Researcher: The target is the C-CAP/cofactor C-like domain of adenylyl cyclase-associated protein from Schizosaccharomyces pombe.

Target sequence: PPRIELENTKWFVENQVDNHSIVLDSVELNHSVQIFGCSNCTIIIKGKLNTVSMSNCKRTSVVVDTLVAAFDIAKCSNFGCQVMNHVPMIVIDQCDGGSIYLSKSSLSSEVVTSKSTSLNINVPNEEGDYAERAV

Starting nanobody, numbered sequentially along the chain: QVQLQESGGGLVQPGGSLRLSCAASGFTDDDGAMSWVRQAPGEGREWVSSIIIRVNVPYYADSVKGRFTIARDNVKNTLYLLMDSLKSDDTAVYYCARSDSPLEMFRPDYWGQGTQVTVSS

Backbone model:
């Protein structure tokens, strides 16, 4: 069943379909977000928090500001990931199709992939234009 | 048929304020982002601020955080940039821009002609 709720320190965003209006703007540093089973969704997470994990999603995109630890993406297809400030590590496993968008403030993020295909990283250049790099 | 038209630029003293406006027309959906991007003479384009249209969520570059405010009038489809505490470094042509996707706010699909802001004593 679909749900968006906080239990203790973990946010659950589960089984959403065609929802482009999801905003989590009350996160705290010790919070984590678990995104599971979503299809054709856009999820915006404002603020600083510990981790975000996204699994078993398709055509689903996430915009984050700052994570303390990592952004894990597993078993997803055609995902989107936008980092506005900083994430130390983005781990992508068993995914087919996805785009990662970094800003000038997030160029130091490390992207680690395994068992994945058709991934692109989008980074800005010195003139402010975005360049696409296949992974 | 898609148009973005900026206005509100001008000459202002350091510490002053300005409000830029951008009238938008010809767009058919709410699924993107609108942005302000500036360019000083001889420099590349600098992203200033964006707002995700569907959810009205704003983002700001570190250089303008706390001094600039982006806002959108959904009824009039008009984007604003309220600029306070202006500094000489803010002198630039300010462009209004729009992206078809919120994840592409740094790669706008549509651009206005720009409005000049000059901060000089």
């Amino acid at each position: 069943p679909p749900r968006i709720e906080l239990e203790n320190t973990k946010w659950f965003v589960e089984n959403q379909v065609d929802n482009h209006s999801i905003v989590l703007d009350s996160v705290e540093l010790n919070h984590s977000v678990q995104i599971f089973g979503c299809s054709n969704c856009t999820i915006i997470i404002k603020g600083k928090l510990n981790t975000v994990s996204m699994s078993n999603c398709k055509r689903t995109s996430v915009v984050v500001d700052t994570l303390v630890a990592a952004f894990d993406i597993a078993k997803c297809s055609n995902f989107g990931c936008q980092v506005m400030n900083h994430v130390p590590m983005i781990v992508i496993d068993q995914c087919d199709g996805g785009s990662i968008y970094l800003s000038k403030s997030s160029l130091s993020s490390e992207v680690v992939t395994s068992k994945s295909t058709s991934l692109n990283i989008n980074v800005p250049n010195e003139e402010g234009d975005y360049a696409e790099r296949a992974v | 048929q898609v148009q973005l038209q900026e206005s509100g630029g001008g000459l202002v003293q350091p510490g002053g304020s300005l409000r830029l406006s951008c009238a938008a027309s010809g767009f058919t959906d709410d699924d993107g982002a609108m942005s302000w991007v500036r360019q000083a003479p001889g420099e590349g384009r600098e992203w200033v601020s964006s707002i995700i249209i569907r959810v009205n969520v704003p983002y700001y570059a570190d250089s303008v955080k706390g001094r600039f405010t982006i806002a959108r009038d959904n009824v009039k489809n008009t984007l604003y940039l309220l600029m306070d505490s202006l500094k000489s470094d803010d002198t630039a042509v300010y462009y209004c821009a729009r992206s078809d996707s919120p994840l592409e706010m740094f790669r706008p699909d549509y651009w206005g002609q720009g409005t000049q802001v000059t901060v000089s004593s």

Modeller: All effects on binding are estimated from computed structures, and none has been tested experimentally.

Researcher: Is complex formation favoured or disfavoured by P58T with E104T in the binder?

Modeller: Slightly favoured, in the prediction. In CDR2, P58 only grazes target K46, whereas T58 makes a backbone hydrogen bond to it. In CDR3, residue 104 rests against target Y101 before and after. The new bond may help, but neither mutation is isolated. Both carry forward as the parent sequence.

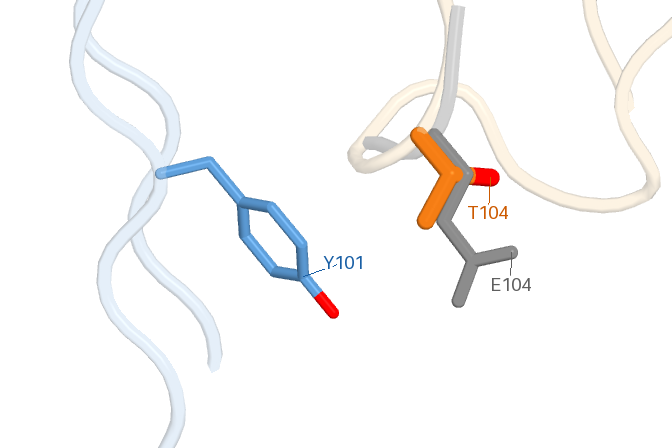
E104T beside target Y101, with the old side chain gray, the new one orange and the target's residues blue. The close-ups each come from a single predicted structure, whose polar contacts are dashed; some don't hold up in repeat predictions, and the text doesn't count them.

Researcher: Is V55R with F106V good or bad news for binding?

Modeller: Neutral news, as modelled, so the parent sequence stays. In CDR2, R55 keeps valine's contacts with target S21 and V23 and adds a hydrogen bond to S21. In CDR3, the smaller V106 still meets target Q82, M84 and Y130 but loses S103. A gain and a loss may cancel.

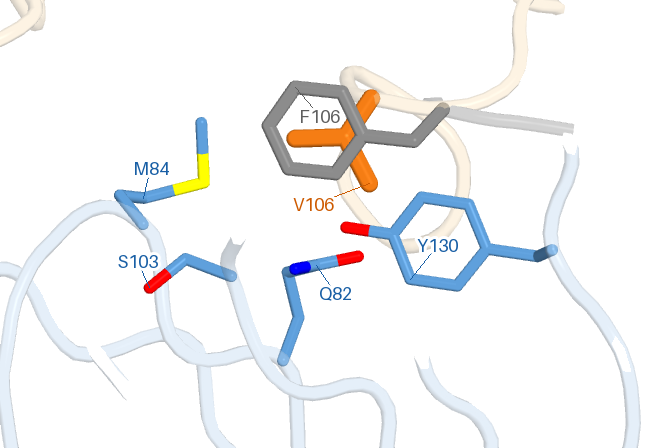
F106V among target Q82, M84, S103 and Y130.

Researcher: Will V55P with T104L let the binder engage the target more strongly?

Modeller: No, far less strongly, by prediction. Residue 55 keeps target V23 but trades S21 for I44, and binder R54 leaves target H20. Residue 104 stays against target Y101. Proline's constrained backbone may suit CDR2 poorly, though this pair cannot settle the cause.

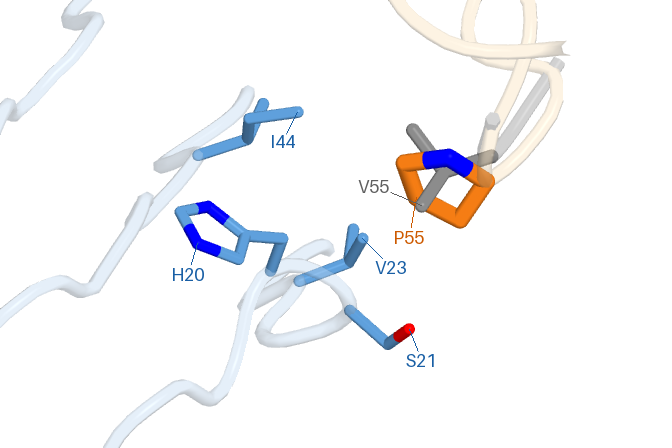
V55P with target H20, S21, V23 and I44.

Researcher: How do you rate T104L with M105I?

Modeller: Most likely beneficial to predicted binding, and both join the parent sequence. These CDR3 residues keep their respective target partners, Y101 and M84, while binder Y59 gains target D65 and binder L103 regains target C81. Branched hydrocarbon side chains may fit those largely nonpolar partners well. T104L also appears in the previous variant, which makes proline the likelier culprit there.

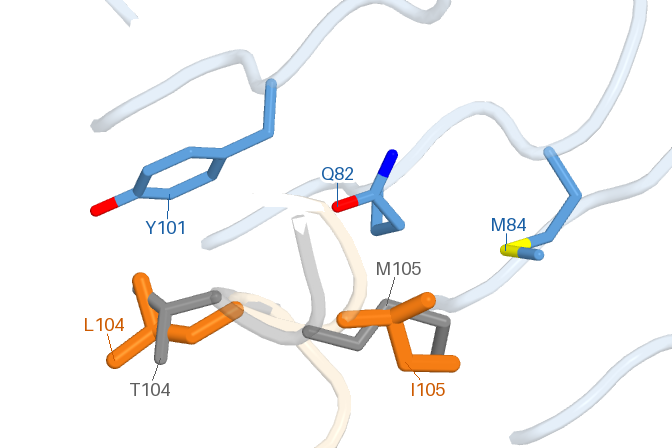
T104L and M105I with target Q82, M84 and Y101.

Researcher: Weaker or stronger with R54K and P102V?

Modeller: Neither, in the model, so neither is kept. In CDR2, K54 retains target H20 but loses arginine's contact with S21. In CDR3, V102 settles against target V63, which proline hardly reaches. That nonpolar contact brings no net gain in this pairing.

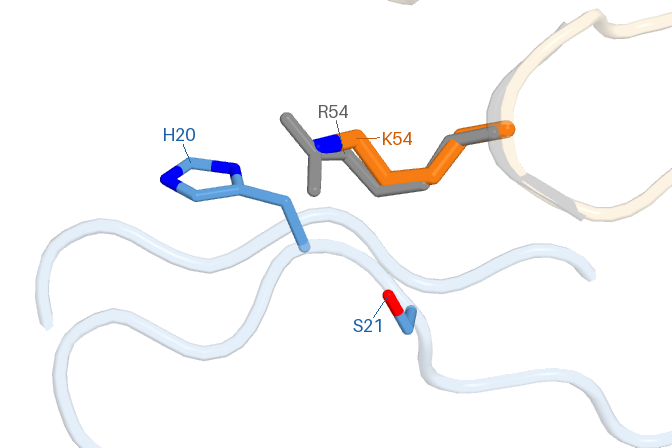
R54K beside target H20 and S21.

Researcher: Which binds more strongly, the variant with Y59N and R107K or the parent sequence?

Modeller: The parent sequence is predicted to. In CDR2, Y59 lies across target K46, D65 and M84; the shorter asparagine keeps M84 and hydrogen-bonds to D65 but covers less surface. In CDR3, K107 keeps target Y130 but loses arginine's hydrogen bond to N122 and salt bridge to E132. Either mutation could be responsible.

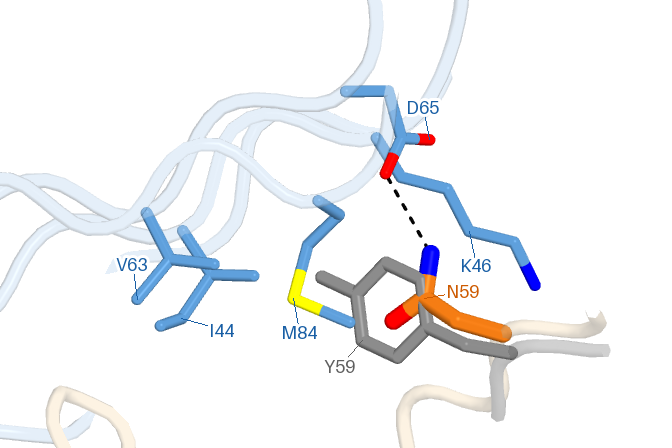
Y59N with target I44, K46, V63, D65 and M84.

Researcher: Do F106L and R107K favour or disfavour the complex?

Modeller: They are expected to disfavour it. L106 keeps target Q82, S103 and Y130 but loses M84. K107 holds the salt bridge to target E132 this time, yet again lacks the bond to N122. Two setbacks share R107K, suggesting that arginine's extra hydrogen-bond donors matter, although neither variant isolates it.

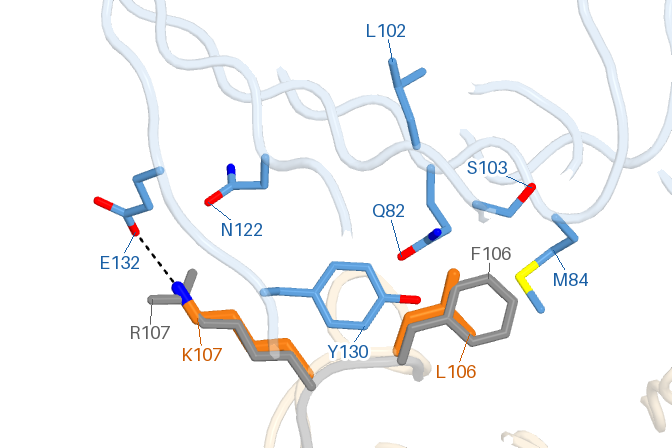
F106L and R107K with target Q82, M84, L102, S103, N122, Y130 and E132.

Researcher: Good or bad news: L103H with I105V?

Modeller: Neither, for computed binding, and the parent sequence stands. In CDR3, L103 spans target S61, G80, C81, Q82 and Y101. Histidine keeps only S61 and G80 but hydrogen-bonds to S61. V105 stays on target M84 and adds a backbone hydrogen bond to Q82. The polar gains may offset the lost packing.

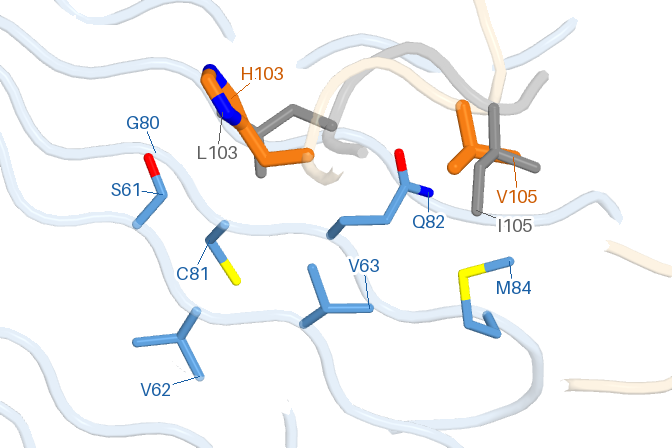
L103H and I105V with target S61, V63, G80, C81, Q82 and M84.

Researcher: Will L103G make the binder hold on more strongly?

Modeller: No, less strongly, according to the prediction. Glycine has no side chain to fill leucine's place over the target strands around S61 and Q82, and only skims them. Binder I105 and F106 gain backbone hydrogen bonds to target Q82, apparently too little to replace that bulk.

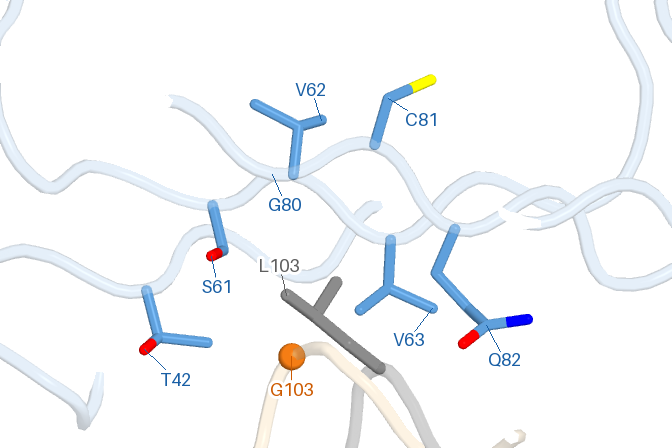
L103G with target T42, S61, V63, G80, C81 and Q82.

Researcher: What is your rating of V55T with I105M?

Modeller: Most likely harmful to modelled binding. T55 still touches target S21 and V23, and M105 still touches target M84, so their contacts do not explain it. Threonine puts a hydroxyl near nonpolar V23, and I105M undoes half of an earlier favourable pair; either could contribute.

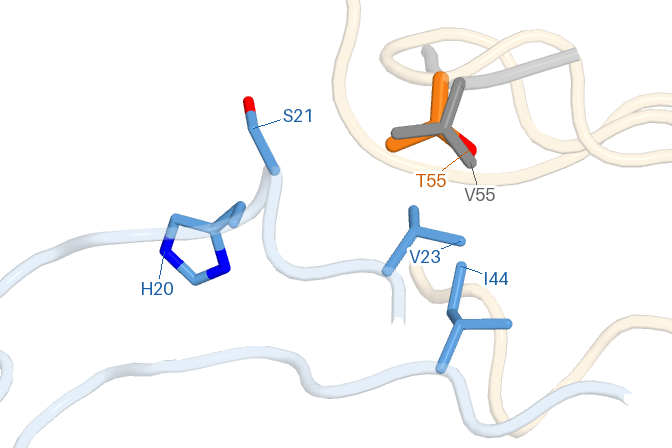
V55T with target H20, S21, V23 and I44.

Researcher: Is the binder weaker or stronger with P102N and F106W?

Modeller: Far weaker, as predicted. N102 hydrogen-bonds to target H20 and T42, where proline makes little contact. But W106 leaves target Q82, M84 and S103 for G128 and D129, keeping only Y130, and binder L104 loses target Y101. Tryptophan may be too large for phenylalanine's site, though asparagine could also disturb the loop.

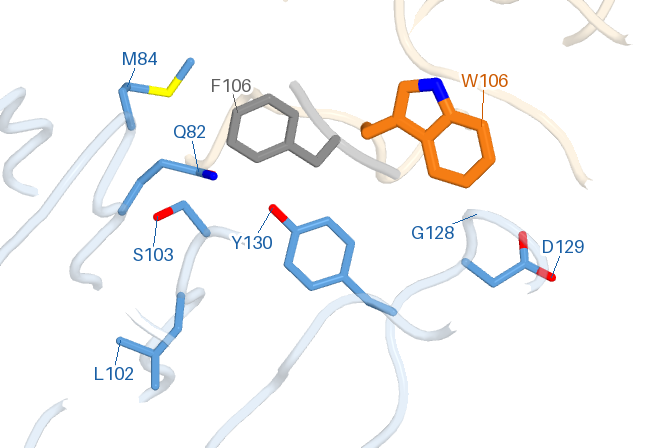
F106W with target Q82, M84, S103, G128, D129 and Y130.

Researcher: How does V57S rank against the parent sequence?

Modeller: The parent sequence has the stronger predicted binding. In CDR2, V57 nestles against target V23, I44 and K46, all of which serine scarcely reaches. This single mutation suggests that the largely hydrophobic patch needs more than a small polar side chain.

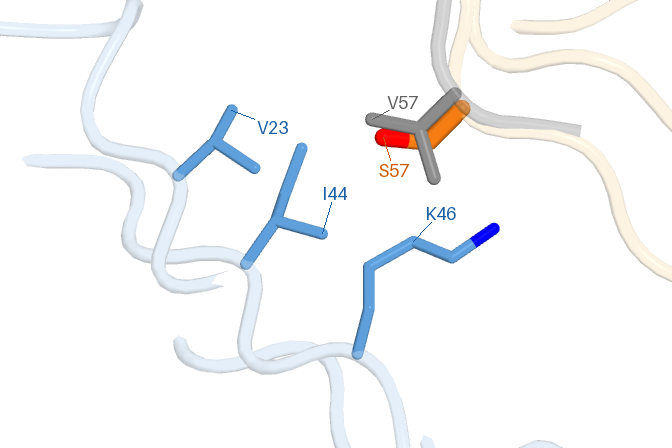
V57S with target V23, I44 and K46.

Researcher: Is complex formation favoured or disfavoured by L104E?

Modeller: Neither; it looks unaffected in the model, and leucine stays. Glutamate keeps the contact with target Y101 and adds Y130, perhaps by laying its methylene groups against the rings. This tolerance hints that M105I matters more than T104L in their shared gain.

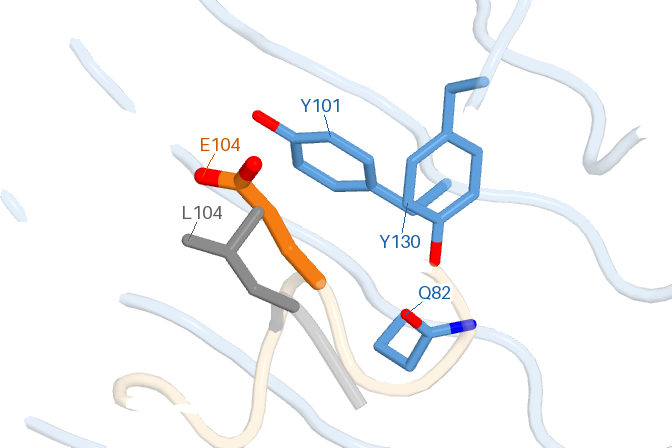
L104E with target Q82, Y101 and Y130.

Researcher: Is R54D with N56D good or bad news?

Modeller: Neutral news for predicted binding, so neither carries forward. D54 replaces arginine's packing against target H20 and S21 with a hydrogen bond to S21. Residue 56, also in CDR2, has no consistent target partner in either form. This edge seems not to require positive charge.

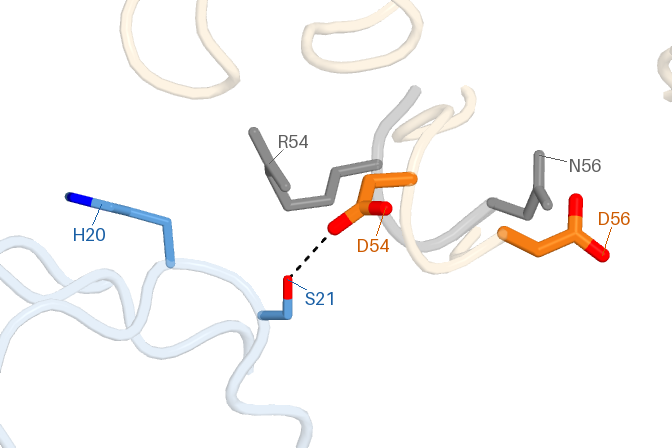
R54D and N56D with target H20 and S21.

Researcher: Will V57Q with F106V give stronger engagement?

Modeller: No, the computed binding is far weaker. Q57 keeps target V23 and K46 but loses I44. V106 loses target Q82, M84 and S103, holding only Y130. F106V is tolerated in its earlier pairing, where it keeps more contacts, so the damage may come from the polar glutamine or from loosening both loops together.

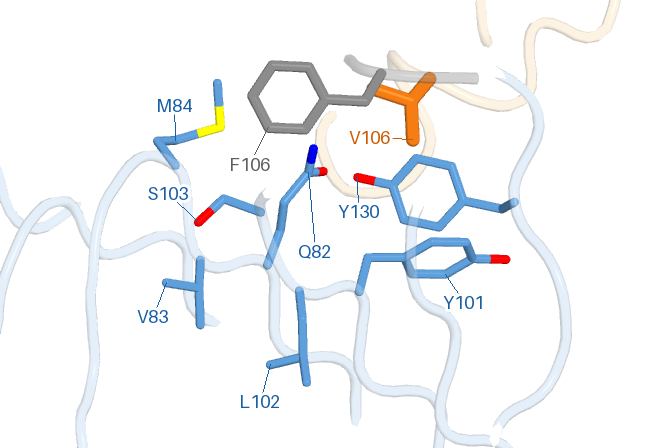
F106V with target Q82, M84, Y101, L102, S103 and Y130.

Researcher: How would you rate S101D?

Modeller: Beneficial, most likely, on the predictions, and it enters the parent sequence. Neither serine nor aspartate at this CDR3 position touches the target consistently, so direct contacts offer no explanation. Elsewhere, binder I52 gains target V63 and binder V55 gains target I44, while other contacts disappear. An indirect effect on loop shape is possible.

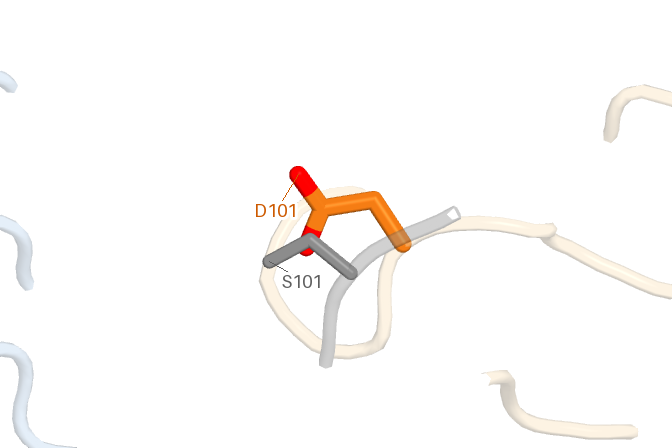
S101D, with no target residue near enough to be drawn.

Researcher: Weaker or stronger with I52W?

Modeller: Neither, as modelled, so isoleucine remains. Tryptophan keeps this CDR2 position's contacts with target I44 and V63 and extends to T42. Meanwhile, binder V55 loses target I44 and binder T58 loses its backbone bond to target K46. The larger ring seems to fit, but at its neighbours' expense.

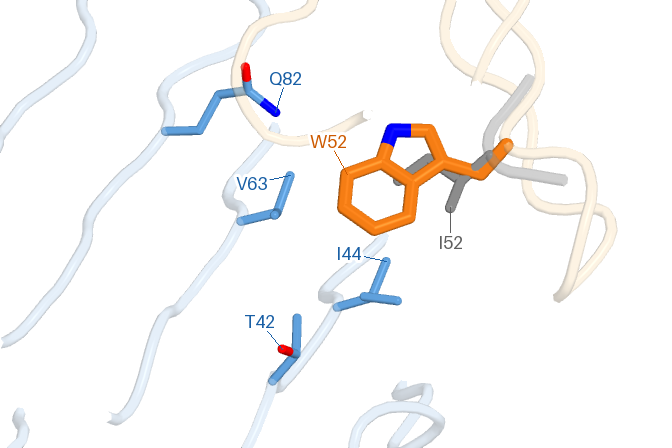
I52W with target T42, I44, V63 and Q82.

Researcher: Rank P102V alone against the parent sequence: which binds more strongly?

Modeller: The variant appears slightly stronger in the prediction and becomes the parent sequence. Proline only brushes target Q82, whereas valine sits against target V63, and binder L103 recovers target Y101. A small hydrophobic gain is plausible. The earlier neutral result includes R54K and lacks D101, either of which might account for the difference.

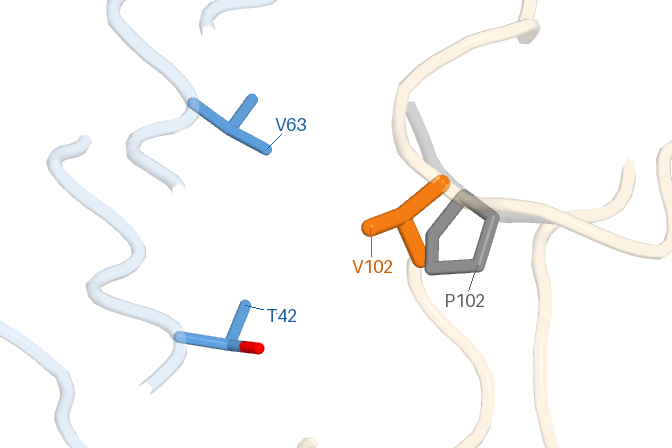
P102V beside target T42 and V63.

Researcher: Does R54H favour or disfavour complex formation?

Modeller: Neither, by prediction, and arginine stays. Histidine replaces packing against target H20 with hydrogen bonds to that residue's backbone and to S21, while binder V102 loses target V63. As with aspartate here, extra hydrogen bonding brings no evident advantage, perhaps because water already satisfies these groups.

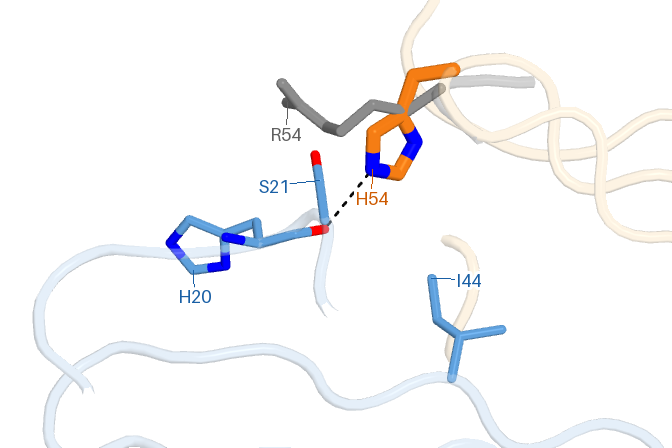
R54H with target H20, S21 and I44.

Researcher: Which design ranks best overall?

Modeller: The one carrying P58T, S101D, P102V, E104L and M105I relative to the start. Its predicted binding is far better than the starting nanobody's, and its interface is modelled with confidence.

Final sequence: QVQLQESGGGLVQPGGSLRLSCAASGFTDDDGAMSWVRQAPGEGREWVSSIIIRVNVTYYADSVKGRFTIARDNVKNTLYLLMDSLKSDDTAVYYCARSDDVLLIFRPDYWGQGTQVTVSS

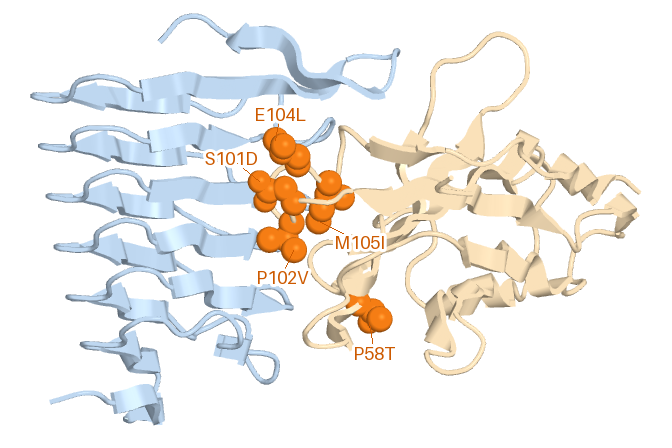
The whole final complex, with the target pale blue, the binder pale orange and side chains that differ from the start as orange spheres.

Researcher: What does this target want from a binder?

Modeller: The predictions favour largely nonpolar coverage of its strands by two loops. In CDR2, that means a hydrophobic V57 against target V23, I44 and K46, supported by binder I52 and V55. Beside them, T58 hydrogen-bonds to target K46, and the broad ring of Y59 stretches from target I44 to M84.

In CDR3, they favour a side chain with some bulk at 103, over target S61, G80 and Q82, and slightly prefer valine at 102 against target V63. Aspartate at 101 helps without a steady contact. Paired mutations suggest, less firmly, a branched hydrophobic residue at 105 on target M84, phenylalanine at 106 between target M84 and Y130, and arginine at 107 beside target Y130.

Binder positions 52, 54, 56 and 104 look tolerant of the replacements tried. The predictions argue against serine at 57 and glycine at 103 and, from pairs only, against proline at 55, glutamine at 57, asparagine at 59, tryptophan at 106 and lysine at 107. They generally favour preserving the packing, since new hydrogen bonds do not reliably repay its loss.